# Nanobody design against a Methylobacterium oxalidis protein

The target is an integrase DNA-binding domain-containing protein from Methylobacterium oxalidis, possibly just one domain of it.

Target sequence: MAQRPHPFVIDIKPAWHTPGRYTYSVGRIGKPKSYSAQTFATFSEARLAAQAELNELITAWERDSA

Starting binder, a 117-residue nanobody (VHH): QVQLQESGGGLVQPGGSLRLSCAASGFTFSNSIMRWYRQAPGEEREFVAFIGTNGGYTNYADSVKGRFTISRDNGKNTLYLQMNSLKPEDTAVYFCVATDYDLNVSWGQGTQVTVSS

Here is the predicted structure of the unmutated complex.
């Protein structure tokens, strides 16, 4: 199902300070990235947390755009 | 202007409980995701807990899962952290943090929690 365009991007990366764990960041074009500071044991857990934050931001963004 | 003011910190014995509050003003609280961070002397800030805009999604650092509960009351523009089974390693300044959909991040001044016998 096609989603309305939104300005956010997410990225999941290995955690630099915590080998074997993953972290995520959220970005918006023209803005510094927002980092979770949280680490996760797996890529999938990091992705689900990133998606949850993304959904919250999209909801707030759509609310103000209406 | 954005204001976040934490309260409820103090001195407590190991095994005790505290409830932190964060009063928010100057922005649409219900449109912001909220977090608690903490910082012990000489250490980097540490993520504690996350709550979504309506309180339906929460997530916690492994070190506090099962002991801490984040909540919010959008009618009162207030974020909460219930801390149970406190340990000396929970000693820190606790910060309330708001992120809006523009990715602007706002920090409170912090409240000191000290867990000591």
């Amino acid at each position: 199902m096609a989603q309305r365009p939104h300005p956010f991007v997410i990225d999941i990366k290995p955690a630099w300070h915590t080998p074997g764990r993953y972290t995520y960041s959220v970005g918006r074009i023209g803005k510094p990235k927002s980092y979770s500071a949280q680490t996760f044991a797996t890529f999938s857990e990091a992705r689900l947390a990133a998606q949850a934050e993304l959904n919250e931001l999209i909801t707030a963004w759509e609310r103000d755009s209406a | 202007q954005v204001q976040l003011q934490e309260s409820g910190g103090g001195l407590v014995q190991p095994g005790g409980s505290l409830r932190l509050s964060c009063a928010a003003s100057g922005f649409t609280f219900s449109n912001s995701i909220m977090r608690w961070y903490r910082q012990a002397p000489g250490e980097e800030r540490e993520f504690v807990a996350f709550i979504g805009t309506n309180g339906g999604y929460t997530n916690y650092a492994d070190s506090v899962k099962g002991r801490f509960t984040i909540s919010r009351d959008n009618g009162k523009n207030t974020l909460y952290l219930q801390m149970n089974s406190l340990k000396p390693e929970d000693t820190a300044v606790y910060f309330c943090v708001a992120t809006d959909y523009d990715l602007n991040v706002s920090w409170g001044q912090g409240t000191q929690v000290t867990v000591s016998s």

The site on the target combines a helical face, running from A49 to D64, with neighbouring strands and loops. The helix presents acidic E53, E56 and D64 among nonpolar L57, A60 and W61, while the strands and loops supply Y24, V26, Q38 and basic R28 and K31.

All structures and binding outcomes here are computed, not measured. Numbering is sequential along each chain and follows no antibody scheme. Each variant is made from, and compared with, the reference, meaning the best design so far. Mutations are always in the binder.

## CDR3 and the polar contacts of CDR1 and CDR2

Against the reference, R35N with D102H likely loses heavily on predicted binding. In the starting design, binder R35 forms a salt bridge with target E53 and a hydrogen bond with target Y24, while binder D102 pairs with target R28 and K31. The variant cannot be placed reliably on the target, plausibly because complementary charges disappear at both positions.

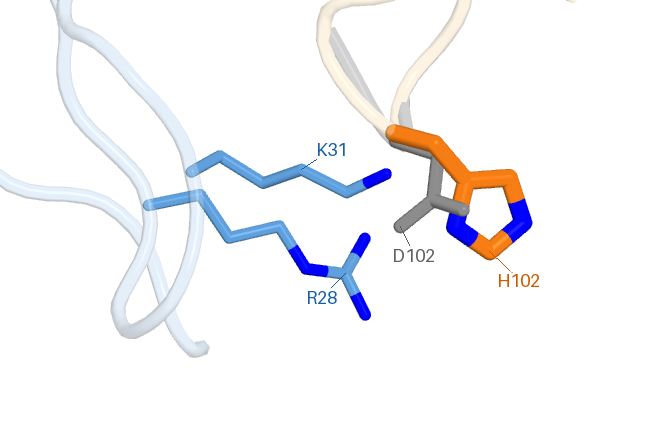
D102H beside target R28 and K31, with the old side chain in gray, the new one in orange and target residues in blue. Throughout, dashed lines are the polar contacts of just the one model drawn; the text counts only contacts that most of the models share.

It would seem that Y101W with L103F leaves predicted affinity lower. Both larger side chains reach target F8, but binder position 101 loses its backbone hydrogen bond to target R28, and binder R35 loses its bond to target Y24. The added bulk may cost more in polar contacts than it returns in packing.

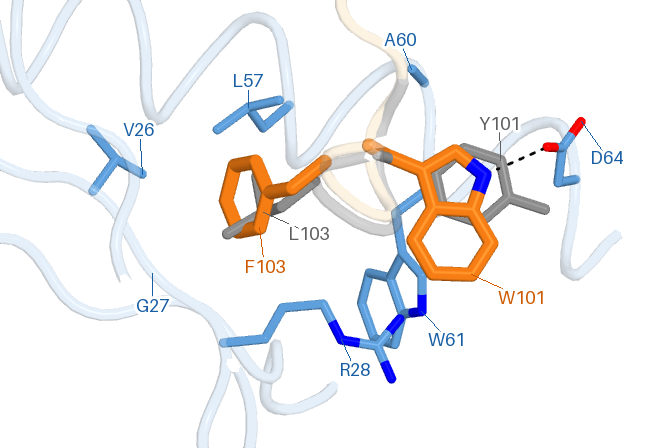
Y101W and L103F among target V26, G27, R28, L57, A60, W61 and D64.

With N59P and L103F, interaction with the target is expected to be disfavoured. Proline cannot reproduce the hydrogen bond from binder N59 to target Q38. The adjoining framework also lets go, with binder Y60 releasing target Q38 and binder D62 releasing target R21. Binder F103 again reaches target F8, apparently without making up the difference.

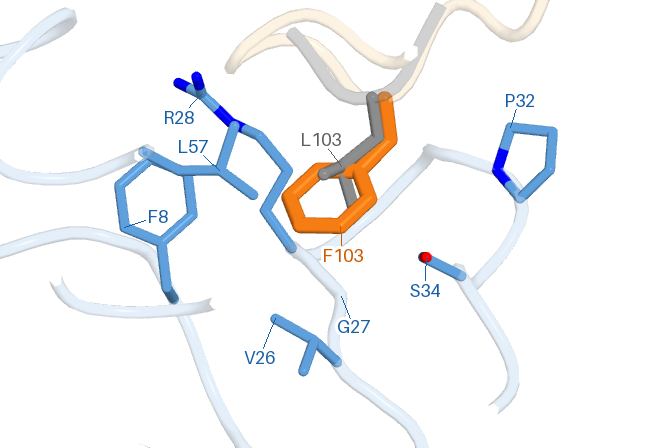
L103F with target F8, V26, G27, R28, S34 and L57.

Predicted affinity for the D102E and N104S variant stays about the same. The longer glutamate only grazes target R28 and K31, where aspartate forms salt bridges, and binder position 104 gives up a marginal contact with target K31. Those exact bridges seem dispensable, at least while the negative charge remains. The starting design is still the reference.

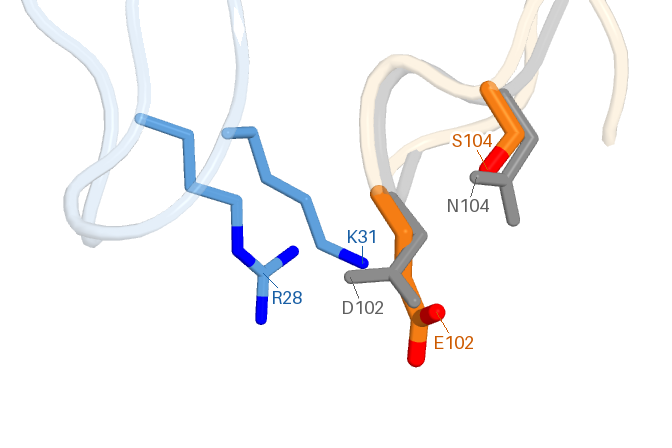
D102E and N104S near target R28 and K31.

## Along the target helix and its flanking loop

Pairing I33V with D102E gives a better predicted binder, which becomes the reference. Binder I33 lies against target E53 and E56, whereas the smaller valine meets E56 and L57. Binder Y37 gains a hydrogen bond to the backbone of target S36, binder L103 leaves target L57, and binder E102 again only brushes its basic partners. The earlier tie involving D102E points toward valine as the contributor, though it is not tested alone.

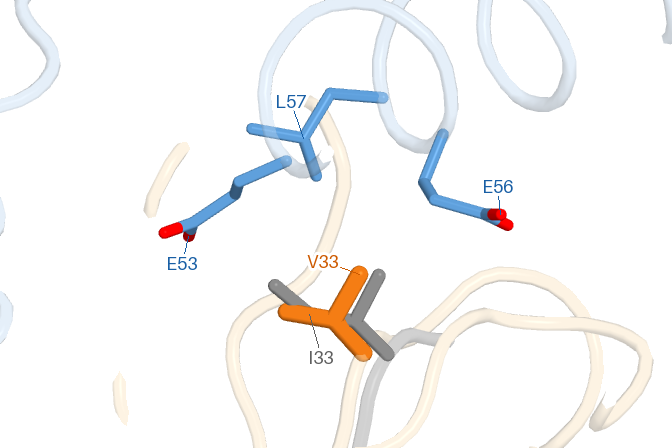
I33V against target E53, E56 and L57.

Against the reference, T53L with V105S likely wins on modelled binding, and both mutations are carried forward. Leucine gives up threonine's side-chain hydrogen bond to target E56, keeps the backbone one, and spreads over target E56, T59 and A60. Binder position 105 loses a faint touch on target S34, and binder N31 its hydrogen bond to target D64. Nonpolar coverage of the helix may outweigh these losses.

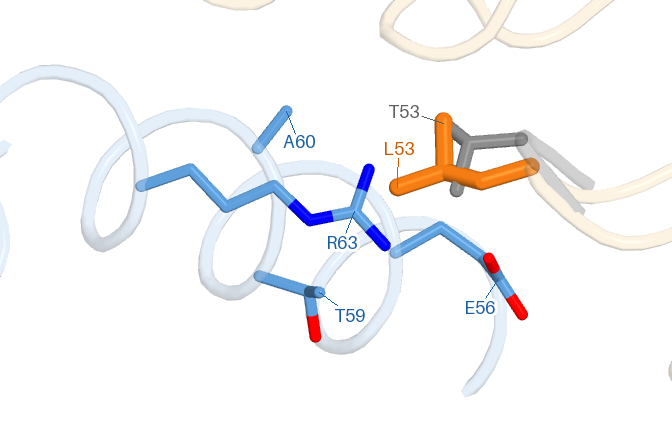
T53L beside target E56, T59, A60 and R63.

R35N with Y57F appears to leave computed affinity far lower. Binder F57 adds target A49 to the existing contact with A52, but the short, neutral N35 holds neither target Y24 nor E53. Binder Y37 and L103 also lose contacts. As R35N now features in another large drop, losing the arginine is the likelier cause.

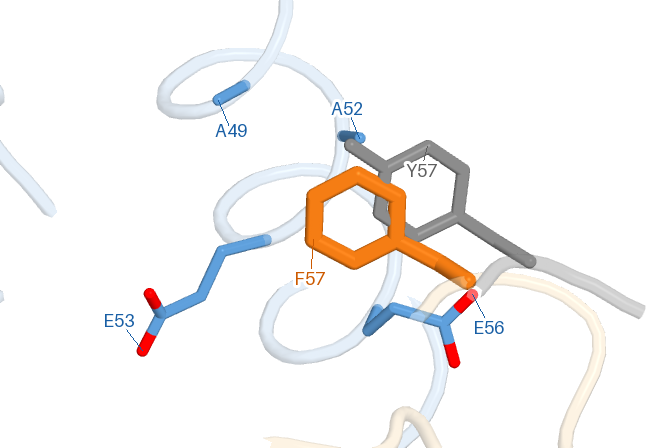
Y57F with target A49, A52, E53 and E56.

With L53H and Y101L, interaction is predicted to be strongly disfavoured. Binder H53 keeps the helix packing and adds hydrogen bonds to target E56, while binder L101 still rests on target A60, W61 and D64 but cannot hydrogen-bond to D64. Polar contacts are gained elsewhere, yet binder N31 and V33 lose packing and binder R35 loses target Y24. Extra hydrogen bonds do not seem to offset a disturbed fit.

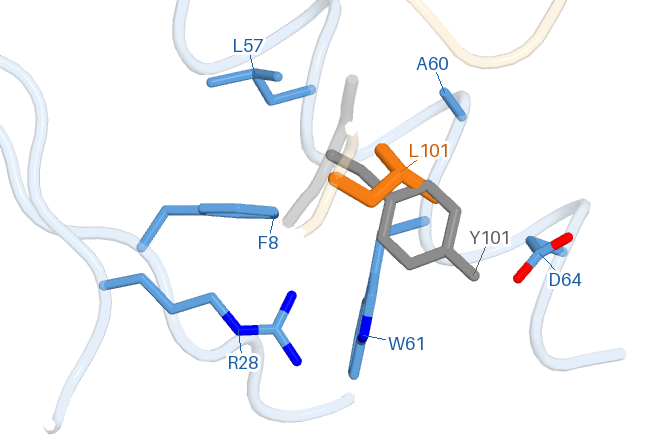
Y101L among target F8, R28, L57, A60, W61 and D64.

Predicted affinity for V33I with D100N is essentially unchanged, so the reference keeps V33 and D100. The restored isoleucine returns to target E53 and E56, and binder position 100 only skims target L57 in either form. This tie cautions against treating valine as essential.

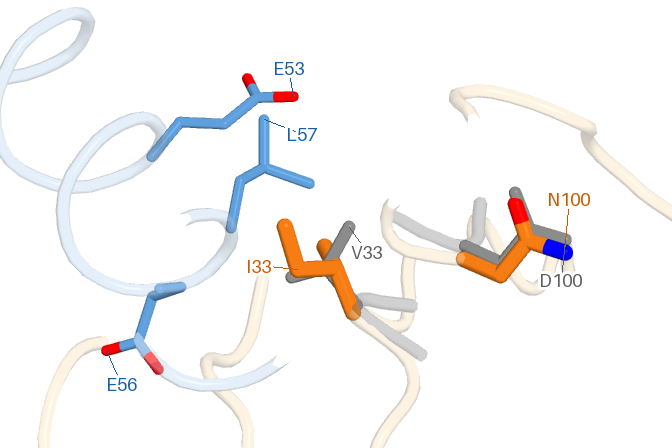
V33I and D100N near target E53, E56 and L57.

The G52T and D100T variant is predicted to be a much worse binder. Threonine at binder position 52 presses on target E56, which glycine hardly reaches, while position 100 stays marginal. Binder V33 loses target E56 and L57, and binder Y37 loses target S36. A side chain at 52 may wedge the surfaces apart, though an effect of D100T on CDR3 shape is also possible.

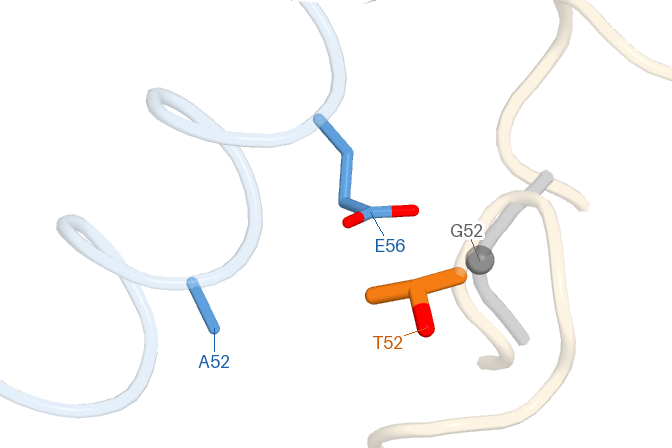
G52T beside target A52 and E56.

Against the reference, Y57W with T99R is expected to lose on binding by a wide margin. Tryptophan sits on target A52 as tyrosine does, binder R99 turns a faint contact with target S34 into a hydrogen bond, and binder V33 loses target L57. These modest changes do not explain so large a drop.

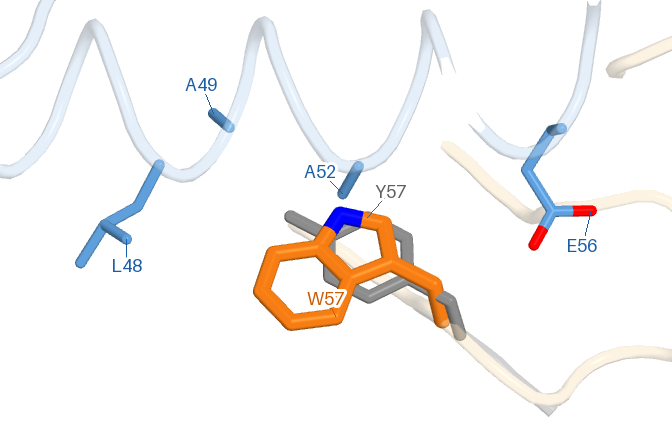
Y57W with target L48, A49, A52 and E56.

## Where the target strands meet the helix

It would seem that G52P with L103A leaves predicted affinity far lower. In the reference, binder L103 covers target V26, G27, R28 and S34, a patch alanine is probably too small to fill. Proline also restricts the backbone where binder G52 approaches target E56. No reliable complex emerges, and either mutation could be responsible.

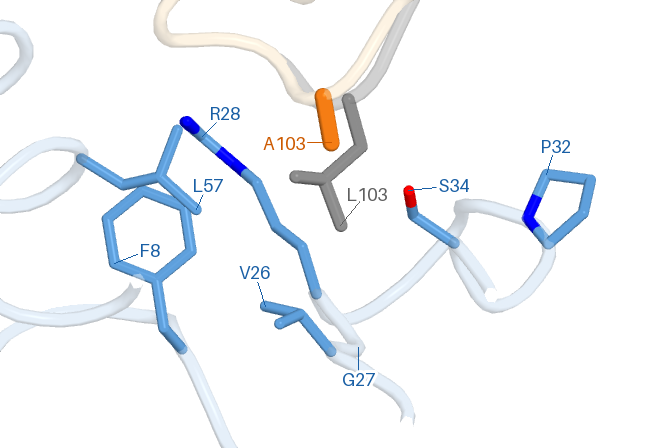
L103A laid onto the reference pose, near target F8, V26, G27, R28, S34 and L57.

With G56R and Y101D, interaction is expected to be favoured, and this variant becomes the reference. Aspartate keeps tyrosine's backbone hydrogen bond to target R28 and its packing on target A60, W61 and D64. It adds a salt bridge to R28, but trades the hydrogen bond to D64 for a close approach of like charges. Binder N31 gains contacts with target A60, R63 and D64. Binder position 56 has no stable contact before or after, so Y101D is the more direct explanation, although G56R could act indirectly.

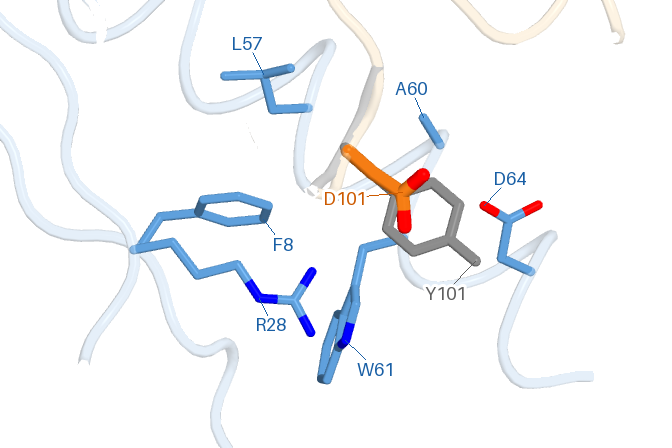
Y101D among target F8, R28, L57, A60, W61 and D64.

## Around target E53 and D64

Predicted affinity for N31H with F50K falls sharply. In the reference, binder N31 hydrogen-bonds to target R63, D64 and the backbone of A60, and binder F50 lies against target E53. Lysine might look a natural partner for that glutamate, but the variant has no dependable pose. Lost aromatic packing or a poorly fitting histidine could be the reason.

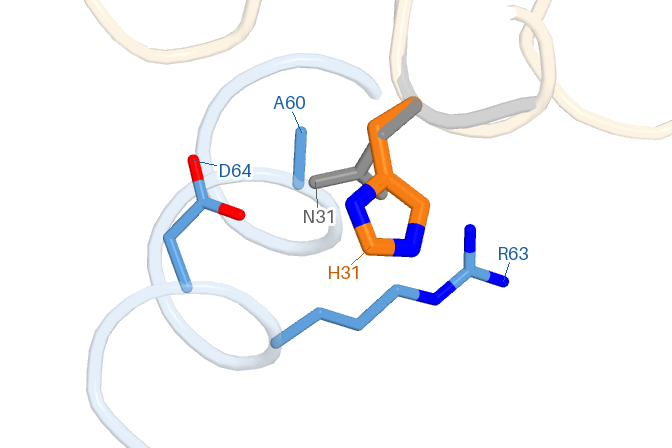
N31H laid onto the reference pose, near target A60, R63 and D64.

R35I with Y57G makes a far worse predicted binder. Isoleucine cannot supply arginine's polar bonds to target Y24 and E53, and glycine removes the ring that covers target A52. The complex is too uncertain to read new contacts from, but the result fits the other replacements of binder R35.

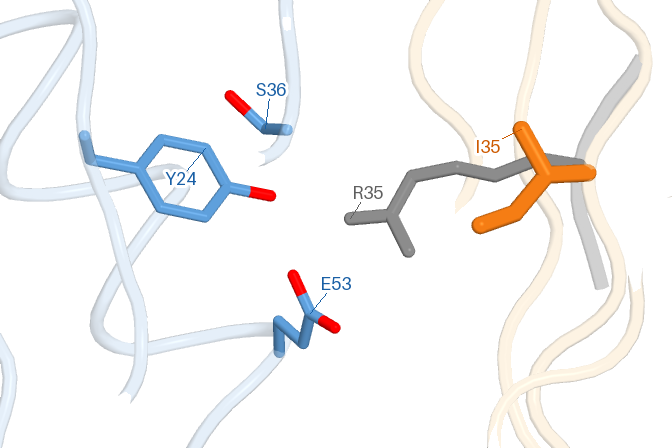
R35I laid onto the reference pose, near target Y24, S36 and E53.

Against the reference, F50H with D101S likely loses heavily on computed binding. Histidine still touches target E53, while serine swaps the salt bridge with target R28 for a hydrogen bond to target D64. Binder V33 comes off the helix and binder R35 loses target Y24. Relieving the like-charge contact apparently does not compensate.

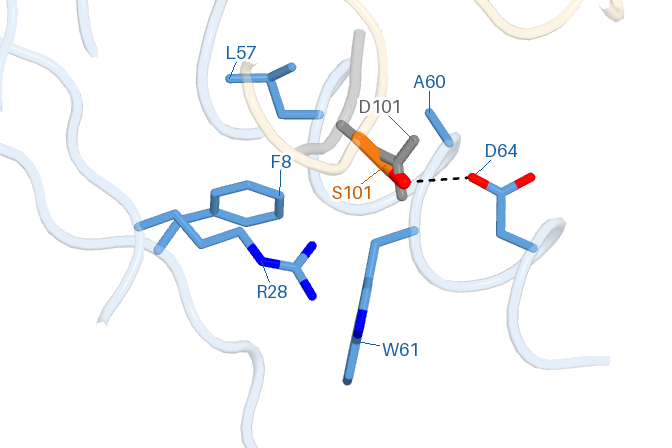
D101S among target F8, R28, L57, A60, W61 and D64.

## The whole interface

The best design carries I33V, T53L, G56R, Y101D, D102E and V105S. It is predicted to bind far better than the start, with a confidently modelled interface.

Final sequence: QVQLQESGGGLVQPGGSLRLSCAASGFTFSNSVMRWYRQAPGEEREFVAFIGLNGRYTNYADSVKGRFTISRDNGKNTLYLQMNSLKPEDTAVYFCVATDDELNSSWGQGTQVTVSS

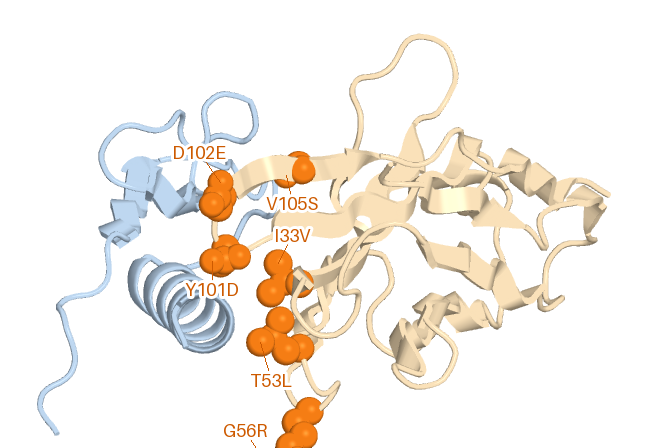
The final complex, with the target pale blue, the binder pale orange and side chains that differ from the start as orange spheres.

Because mutations come in pairs, preferences at single positions are inferences. The predictions most consistently favour arginine at binder position 35, bridging target Y24 and E53. Along the helix, they favour a binder with asparagine at 31, valine or isoleucine at 33, phenylalanine at 50, leucine at 53 and tyrosine at 57. In CDR3, they favour acidic residues at 101 and 102, facing target R28 and K31, and leucine at 103 over the strands. Binder Y37, F47, N59, Y60 and D62 hold the target loops around Q38 and R21.

The predictions argue against replacing binder R35, F50 or G52, putting proline at 59, or making 103 much larger or smaller. A new local contact deserves caution when it comes at the expense of the bond between binder R35 and target Y24.